# Tuning a nanobody against DNA polymerase III subunit chi

The target is DNA polymerase III subunit chi from Oceanospirillales.

Target sequence: MSQADFYVLPDAEPESRTTFLCRLADKVLGHGLNVYIHVTGETEAERLDQLLWDYRADAFIPHGLLNSKPDAPVQIGWGDQLPQHRDVYINLALEASAETLKFDRILEIVIQQPDILAATRKNFALYKSNGRTPKMHDMRPKAS

Starting nanobody, numbered sequentially rather than by an antibody scheme: EVQLVESGGGLVQAGGSLRLSCVASGITIRNAILAWYRQPPGNERDWVATIFGDYIAYADSVKGRFTVSRDNAKNTLYLQMNSLEPEDTATYYCWDEDYNIWGQGTLVTVSS

The predicted pose of the binder on its target:
Amino acid sequence: MSQADFYVLPDAEPESRTTFLCRLADKVLGHGLNVYIHVTGETEAERLDQLLWDYRADAFIPHGLLNSKPDAPVQIGWGDQLPQHRDVYINLALEASAETLKFDRILEIVIQQPDILAATRKNFALYKSNGRTPKMHDMRPKAS
Amino acid sequence: EVQLVESGGGLVQAGGSLRLSCVASGITIRNAILAWYRQPPGNERDWVATIFGDYIAYADSVKGRFTVSRDNAKNTLYLQMNSLEPEDTATYYCWDEDYNIWGQGTLVTVSS
């Protein structure tokens, strides 16, 4: 079943996004699924790779950069290449690539930064126009 | 069968405290994304708090007064509500993201 889920966090802090990401990846692994995490560039990929390593004190997340050996169920990439699986794509870039649409499930983690919010609106429209029913997990305060 | 059952609601005076419980069956809450929501009479359901491992977030209206926690051994999610105000009057629901299921709700009434 093709899914798209947006986890909308209430703050603008990048650490909130990465903490949530680590828990989300761990949760997905618990369901026996593989995860591809897409970031904006090599520097971000290396930073995230280190963060997942440091997270091991709280839970074990087998991970690596895309195309590094040995293959891991959580892989991080920033370019045009994709993993062999099509399970879960976590988008940490701004605008989503059309490659997201090849995966069974697309996950977005949204913090309150203007660029990310603008990209989220475009990504929502992309997924909806391609036959997904995007689901919003909105944790922001309700406007009065 | 996956099920969430809330309890602990009741009538309390303003300034008082209550602790709500949400007992899960058919799922393990250790790695679940779980949330509390509330629905004031005649209004839409509002987000209260989310817990996901070490990640915890609260709505601004309850920060500093409400605390979410869980007991993995009892497979139970808690909401400790302190300094209750009449505006906190609502039916409180727990919610599981994975299965998109809700409990039946537990009514909290805060009198002035």
């Amino acid at each position: 079943m093709s899914q798209a889920d947006f986890y909308v966090l209430p703050d603008a802090e990048p650490e909130s996004r990465t903490t949530f990401l680590c828990r989300l990846a761990d949760k997905v692994l618990g369901h026996g699924l593989n995860v591809y995490i897409h970031v904006t560039g090599e520097t971000e990929a290396e930073r995230l790779d280190q963060l997942l390593w440091d997270y091991r004190a709280d839970a074990f997340i087998p991970h690596g950069l895309l195309n590094s050996k040995p293959d891991a169920p959580v892989q991080i990439g920033w370019g045009d290449q994709l993993p062999q699986h099509r399970d879960v794509y976590i988008n940490l870039a701004l605008e989503a690539s059309a490659e997201t649409l090849k995966f069974d499930r697309i996950l977005e983690i949204v913090i309150q930064q203007p660029d990310i919010l603008a990209a989220t609106r475009k990504n929502f429209a992309l997924y909806k126009s391609n036959g997904r029913t995007p689901k919003m997990h909105d944790m922001r305060p309700k406007a009065s | 069968e996956v099920q969430l059952v809330e309890s602990g609601g009741g009538l309390v005076q303003a300034g008082g405290s209550l602790r709500l419980s949400c007992v899960a069956s058919g799922i393990t809450i250790r790695n679940a994304i779980l949330a509390w929501y509330r629905q004031p009479p005649g209004n839409e359901r509002d987000w209260v708090a989310t817990i996901f491992g070490d990640y915890i977030a609260y709505a601004d209206s309850v920060k500093g007064r409400f605390t979410v926690s869980r007991d993995n051994a009892k497979n139970t999610l808690y909401l400790q509500m302190n300094s209750l105000e009449p505006e906190d009057t609502a039916t409180y629901y727990c919610w599981d993201e994975d299965y998109n299921i809700w409990g039946q709700g537990t009514l909290v009434t805060v009198s002035s």

Every structure and binding verdict here comes from a prediction, not a measurement.

## 1. Y55D

Would Y55D be a gain or a loss for binding?

Result: A predicted loss. In the starting design, our first incumbent, Y55 in the binder's CDR2 loop rests against the target's L9 and F20. The mutant cannot be placed reliably on the target, plausibly because a short, charged aspartate is a poor partner for those hydrophobic side chains.

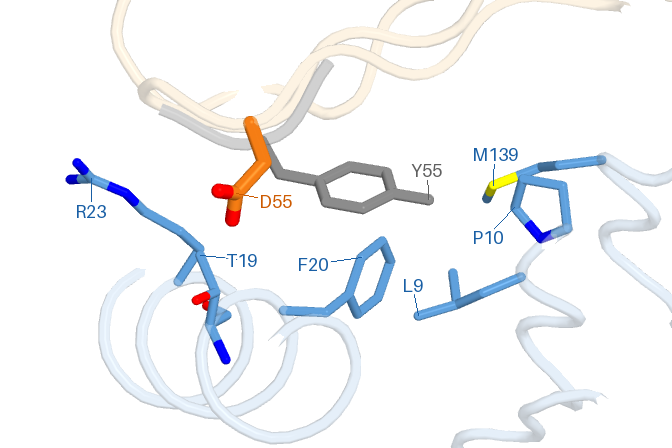
Y55D overlaid on the incumbent's pose, with the old side chain gray, the new one orange, and target residues including L9 and F20 blue. Throughout, dashed lines are the polar contacts of just the one model drawn; the text goes by what most predictions agree on, which may be fewer bonds.

## 2. I33D/F52R/E97V

What's the verdict on I33D/F52R/E97V?

Result: Unfavourable, with weaker binding predicted. The binder's I33, in CDR1, touches target Y7 and K27, while F52, in CDR2, lies against the target's helical residues F20, R23, L24 and K27. E97, in CDR3, hydrogen-bonds to target Y7 and forms a salt bridge with K27. The mutant puts charges at hydrophobic contacts and removes a paired charge. It has no dependable pose, and any of these changes could be responsible.

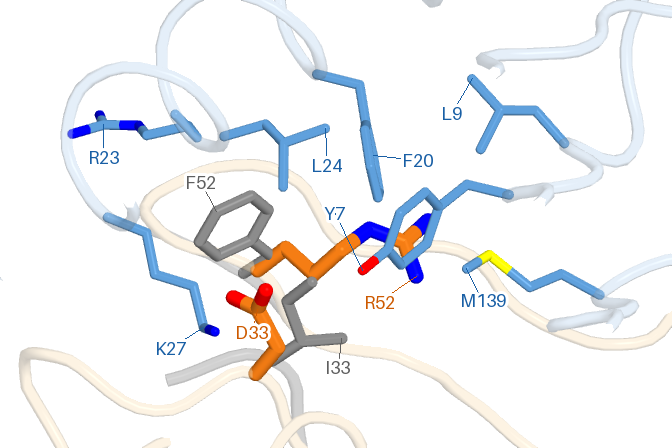
F52R and I33D overlaid on the incumbent's pose, near target Y7, F20, R23, L24 and K27.

## 3. I33N/F52H/D54K

With I33N/F52H/D54K, would the binder hold the target more firmly?

Result: No, less firmly, according to the prediction. Binder positions 33 and 52 again turn polar, and CDR2's D54, which pairs with target R23, reverses its charge. Poorer packing and repulsion from the arginine are both reasonable suspects, though the bound arrangement is too uncertain to show either.

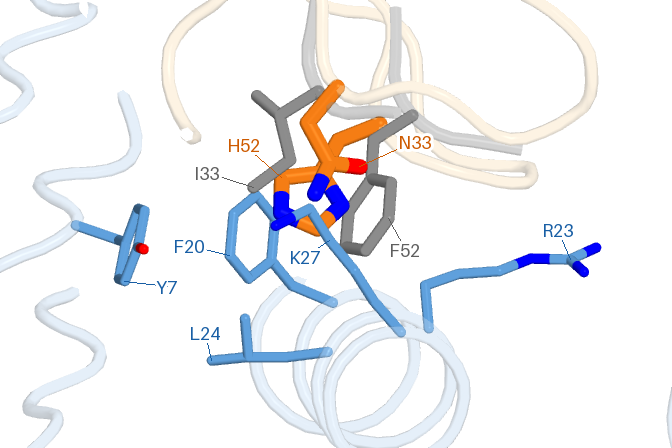
F52H and I33N overlaid on the incumbent's pose, beside target Y7, F20, R23, L24 and K27.

## 4. F52L/A57S/E97T

How does F52L/A57S/E97T affect the bound state?

Result: The modelled bound state is destabilised. Leucine takes away the ring that binder F52 lays on the target helix, serine adds polarity where CDR2's A57 meets target P10, and threonine cannot reproduce binder E97's salt bridge to target K27. No convincing complex emerges, and the individual costs cannot be separated.

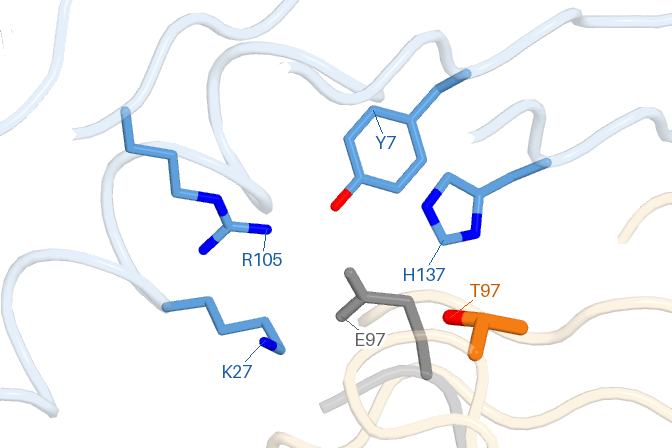
E97T overlaid on the incumbent's pose, with target Y7, K27, R105 and H137.

## 5. W95Q/D98Y/N100E

Is W95Q/D98Y/N100E harmful or helpful?

Result: Harmful, the prediction suggests. All three positions belong to CDR3. W95 only grazes target H137 and N100 has no lasting contact, but D98 forms a salt bridge with target K27. Losing that pair is a natural explanation, although the mutant's placement is uncertain and the other replacements might disturb the loop. The starting design remains the incumbent.

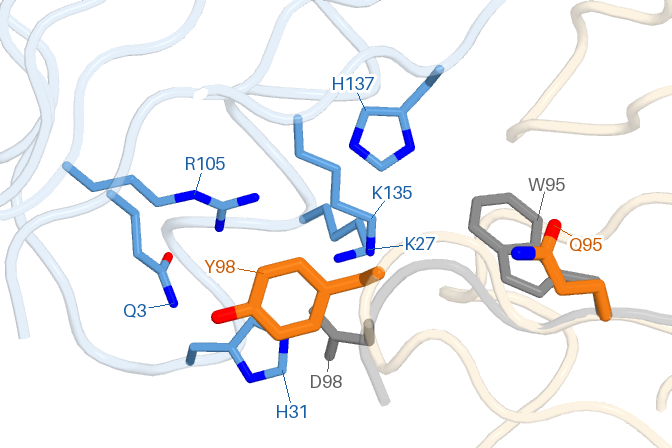
D98Y and W95Q overlaid on the incumbent's pose, near target K27, H31 and H137.

## 6. Y55F

Is Y55F likely to strengthen binding?

Result: Yes, and the predicted gain is large. Binder F55 keeps the tyrosine's contacts with target L9 and F20 and also reaches P10 and M139. The only chemical difference is a missing hydroxyl, which suggests that a wholly nonpolar ring settles better into this hydrophobic patch.

The gain comes even though binder W47 loses touch with target R140, and binder A57 with target P10. This mutant becomes the incumbent.

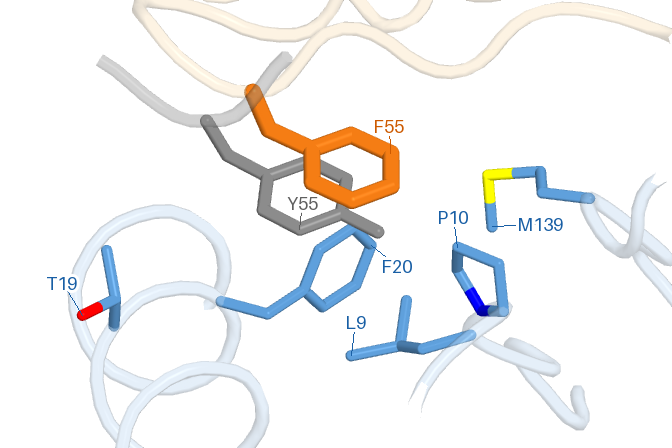
Y55F among target L9, P10, T19, F20 and M139.

## 7. F52V/D54E/F55L

Would F52V/D54E/F55L bring a gain or a loss?

Result: A large predicted loss. The binder's F52 and F55 rings, which both contact target F20, give way to smaller aliphatic side chains. D54E keeps the charge facing target R23 but lengthens its reach. Shrinking both rings may leave too little packing surface, though there is no trustworthy pose to confirm it.

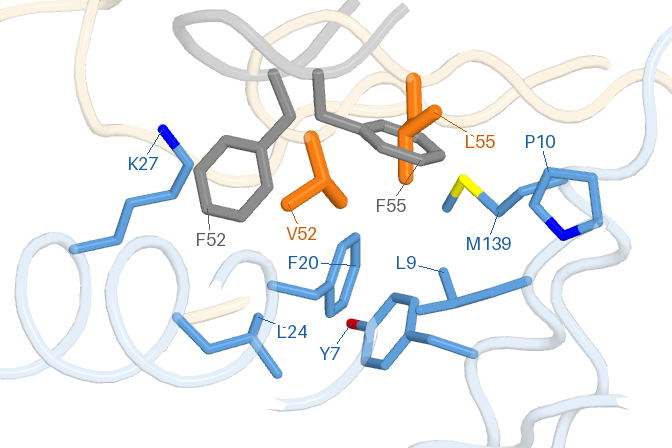
F52V and F55L with target residues including L9, F20, L24 and M139.

## 8. N31D/F55L/N100S

What's the verdict on N31D/F55L/N100S?

Result: Unfavourable, with much weaker binding expected and no well-defined complex. The binder's N31, in CDR1, hydrogen-bonds to target D26, so an aspartate there could set two negative charges against each other. F55L also removes the binder's ring from the hydrophobic patch, while its N100 has only a glancing contact with target K135 to lose. The blame cannot be pinned on one replacement.

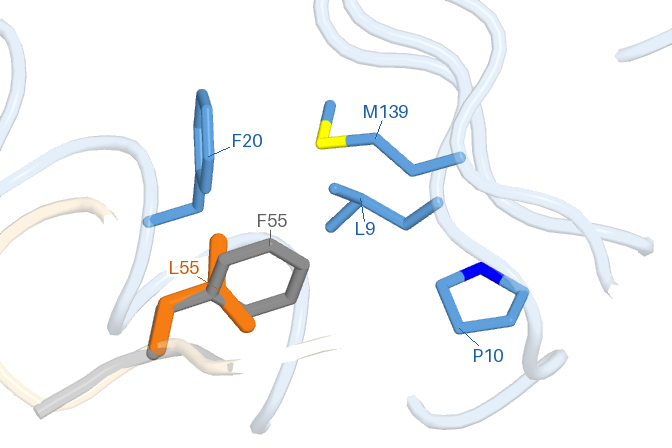
F55L overlaid on the incumbent's pose, against target L9, P10, F20 and M139.

## 9. A32S

Would A32S give the binder a firmer hold?

Result: No, the computed hold is far weaker. A32, in CDR1, makes no persistent contact with the target, yet this small replacement leaves the binder without a reliable placement. The contacts do not explain the result.

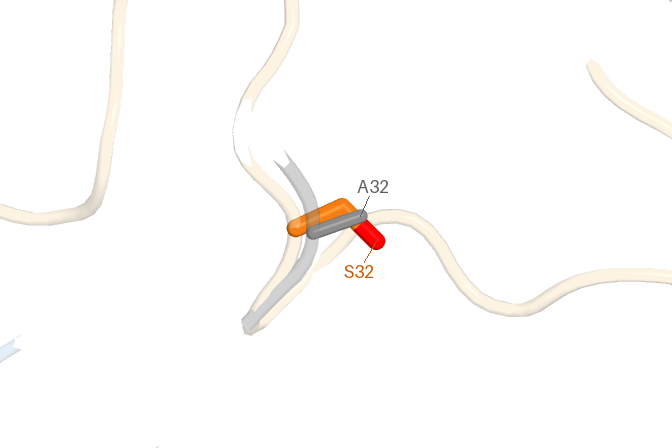
A32S, with no target residue close enough to be drawn.

## 10. I33D/F55G/D98T

What does I33D/F55G/D98T do to the bound state?

Result: It is predicted to be strongly destabilised. Glycine removes binder F55's side chain altogether, and aspartate puts a charge where binder I33 leans on target Y7 and K27. Threonine replaces binder D98, which in this incumbent pairs with target K27 and hydrogen-bonds to target H31. Each change could be costly, and the mutant's pose is unresolved.

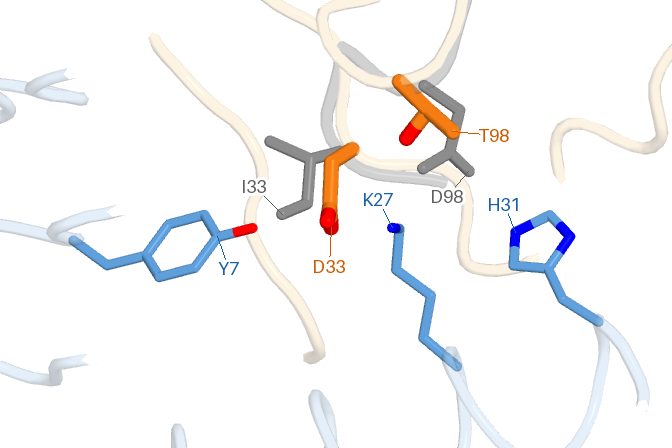
D98T and I33D overlaid on the incumbent's pose, beside target Y7, K27 and H31.

## 11. F55M/E97H/D98W

Does F55M/E97H/D98W help or harm?

Result: It harms predicted binding severely. The incumbent's E97 forms salt bridges with target K27 and R105, and its D98 also pairs with K27. Both acids disappear, while a flexible methionine replaces the ring at binder position 55. No clear binding mode remains. Lost charge complementarity may contribute, but it is not tested alone.

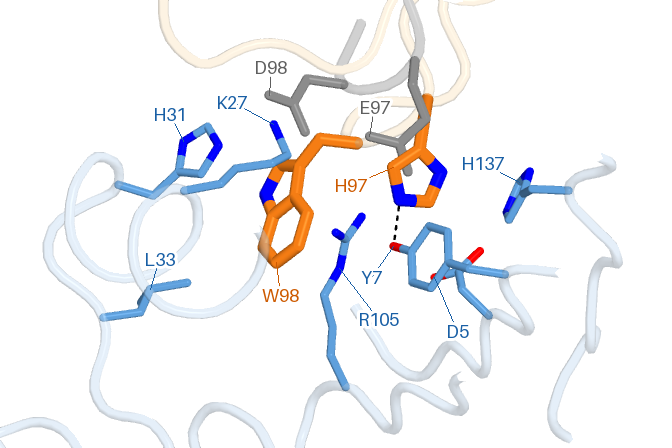
E97H and D98W near target Y7, K27, H31, R105 and H137.

## 12. A32S/A57F/E97D

Is A32S/A57F/E97D likely to strengthen binding?

Result: Yes, stronger binding is predicted. Where binder A57 merely brushes target M139, F57 sits against both P10 and M139. The neighbouring binder F55 trades target L9 and M139 for T19 and R23 on the helix. The shorter binder D97 keeps the hydrogen bond to target Y7 and stays near the like-charged D5, but gives up the salt bridges to K27 and R105. Binder S32 makes no steady contact.

The new ring is a tempting explanation, though no mutant isolates it. A32S, so unfavourable alone, is evidently tolerated in this company. All three replacements pass into the new incumbent.

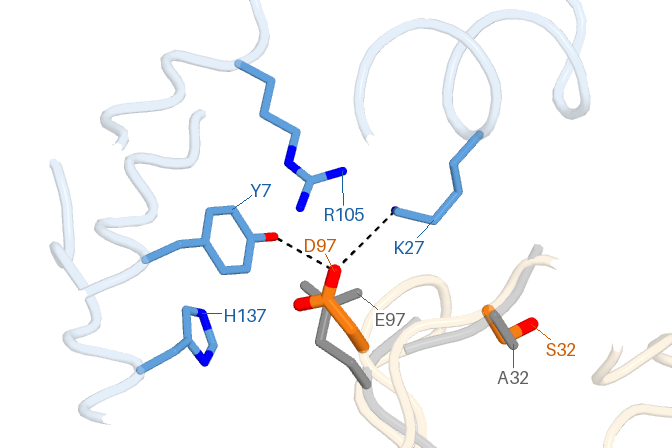
E97D and A32S, shown with target Y7, K27, R105 and H137.

## 13. I33L/F55Y/Y99L

Is I33L/F55Y/Y99L a gain or a loss for binding?

Result: A large computed loss, with no credible pose. F55Y restores the hydroxyl on a binder ring that now faces target T19, F20 and R23, and the outcome fits the earlier preference for phenylalanine over tyrosine. However, I33L also reshapes the side chain touching target Y7 and K27, and Y99L alters a CDR3 residue that skims target H31, so the hydroxyl may not be the cause.

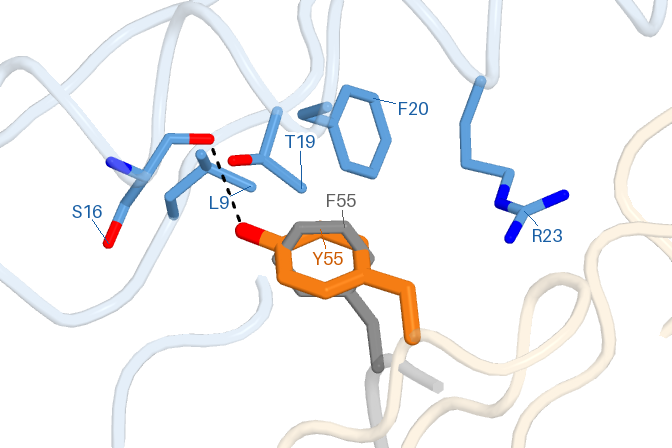
F55Y beside target L9, S16, T19, F20 and R23.

## 14. I29L/F55L/Y99N

What's the verdict on I29L/F55L/Y99N?

Result: Favourable: predicted binding improves. Binder L55 retains contact with target T19 and F20 but lets go of R23. Neither L29, in CDR1, nor N99, in CDR3, touches the target consistently. Elsewhere, binder N31 gains a backbone hydrogen bond to target K27, and framework residue E44 gains a salt bridge to target K142. Some packing against K27 disappears, as does binder D98's hydrogen bond to target H31.

F55L also appears in the unsuccessful mutants 7 and 8. Perhaps leucine suffices now that binder F57 covers the hydrophobic patch, or perhaps its earlier companions were the problem. This mutant takes over as the incumbent.

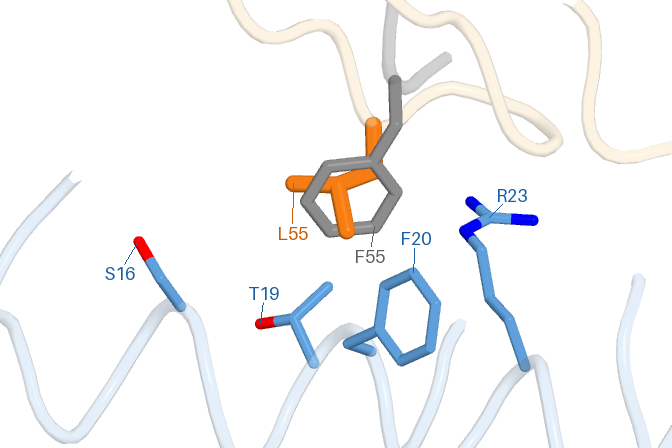
F55L next to target S16, T19, F20 and R23.

## 15. L55Q/F57K/D97H

Would the binder grip more firmly with L55Q/F57K/D97H?

Result: No, far less firmly in the prediction. The incumbent's L55 touches target T19 and F20, its F57 covers L9, P10, S16 and M139, and its D97 hydrogen-bonds to H137. Glutamine and lysine probably suit that largely nonpolar surface badly, and histidine may disrupt the hydrogen bond. With the mutant's position in doubt, both ideas remain inferences.

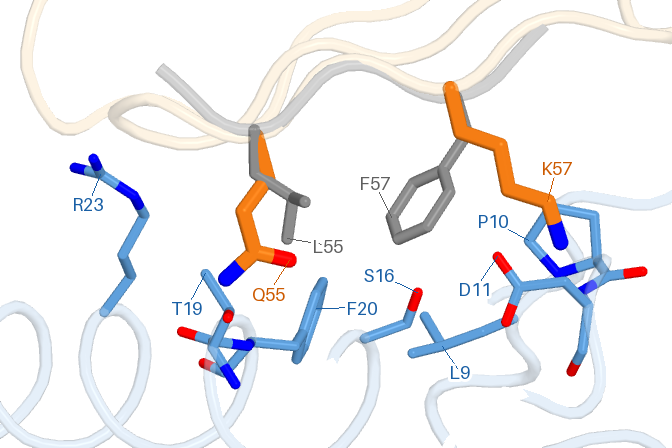
F57K and L55Q overlaid on the incumbent's pose, near target L9, P10, S16, T19 and F20.

## 16. F52L

How would you characterise the impact of F52L on the bound state?

Result: The computed bound state is destabilised. Binder L52 reaches the same target residues as the phenylalanine: F20, R23, L24 and K27. A broad, flat ring may simply cover them better. Other contacts shift too. Binder I33 and F57 pick up target K27 and F20 respectively, binder N31 moves its backbone hydrogen bond from target K27 to H31, and binder E44 loses its salt bridge to target K142. The incumbent keeps F52.

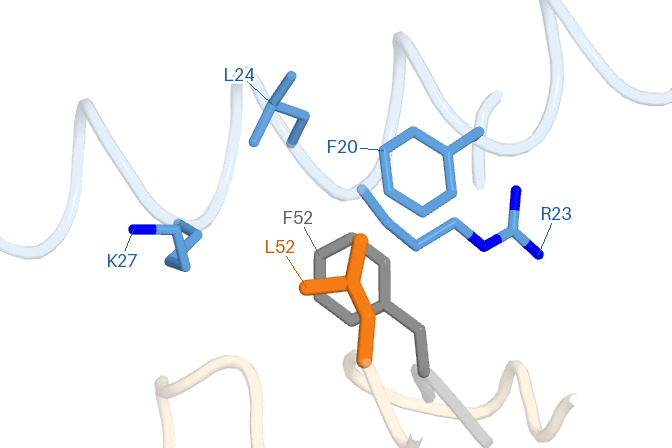
F52L against target F20, R23, L24 and K27.

## What this target wants from a binder

The best design is mutant 14, which carries I29L/A32S/Y55L/A57F/E97D/Y99N and is predicted to bind far better than the starting nanobody.

Final sequence: EVQLVESGGGLVQAGGSLRLSCVASGITLRNSILAWYRQPPGNERDWVATIFGDLIFYADSVKGRFTVSRDNAKNTLYLQMNSLEPEDTATYYCWDDDNNIWGQGTLVTVSS

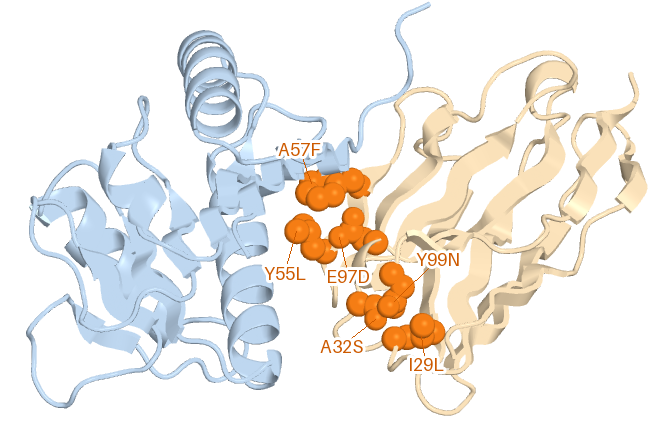
The whole final complex, with the target pale blue, the binder pale orange, and side chains that differ from the start as orange spheres.

The predictions favour a hydrophobic CDR2. At binder position 52, phenylalanine outperforms leucine against the target helix. Position 55 does best with a nonpolar side chain beside target F20: phenylalanine beats tyrosine, and leucine works in the final combination. Both of the strongest designs have phenylalanine at 57, over target P10 and M139. The binder's W47 and T50 add packing around M139, and its I33 rests on target Y7.

Around that core, the favoured design matches binder acids to target bases: D54 with R23, D98 with K27 and E44 with K142. Binder D46 hydrogen-bonds to the backbone of target K142, and binder D97 to target H137. None of these acids is replaced alone, so their individual worth is uncertain.

The predictions argue against putting charged or polar side chains at binder positions 33, 52, 55 and 57, and against removing the acids at 54, 97 and 98, although most of that evidence comes from combined replacements. Context matters as well: A32S and F55L each appear in heavy predicted losses and in the best design, so judge a replacement together with the sequence around it.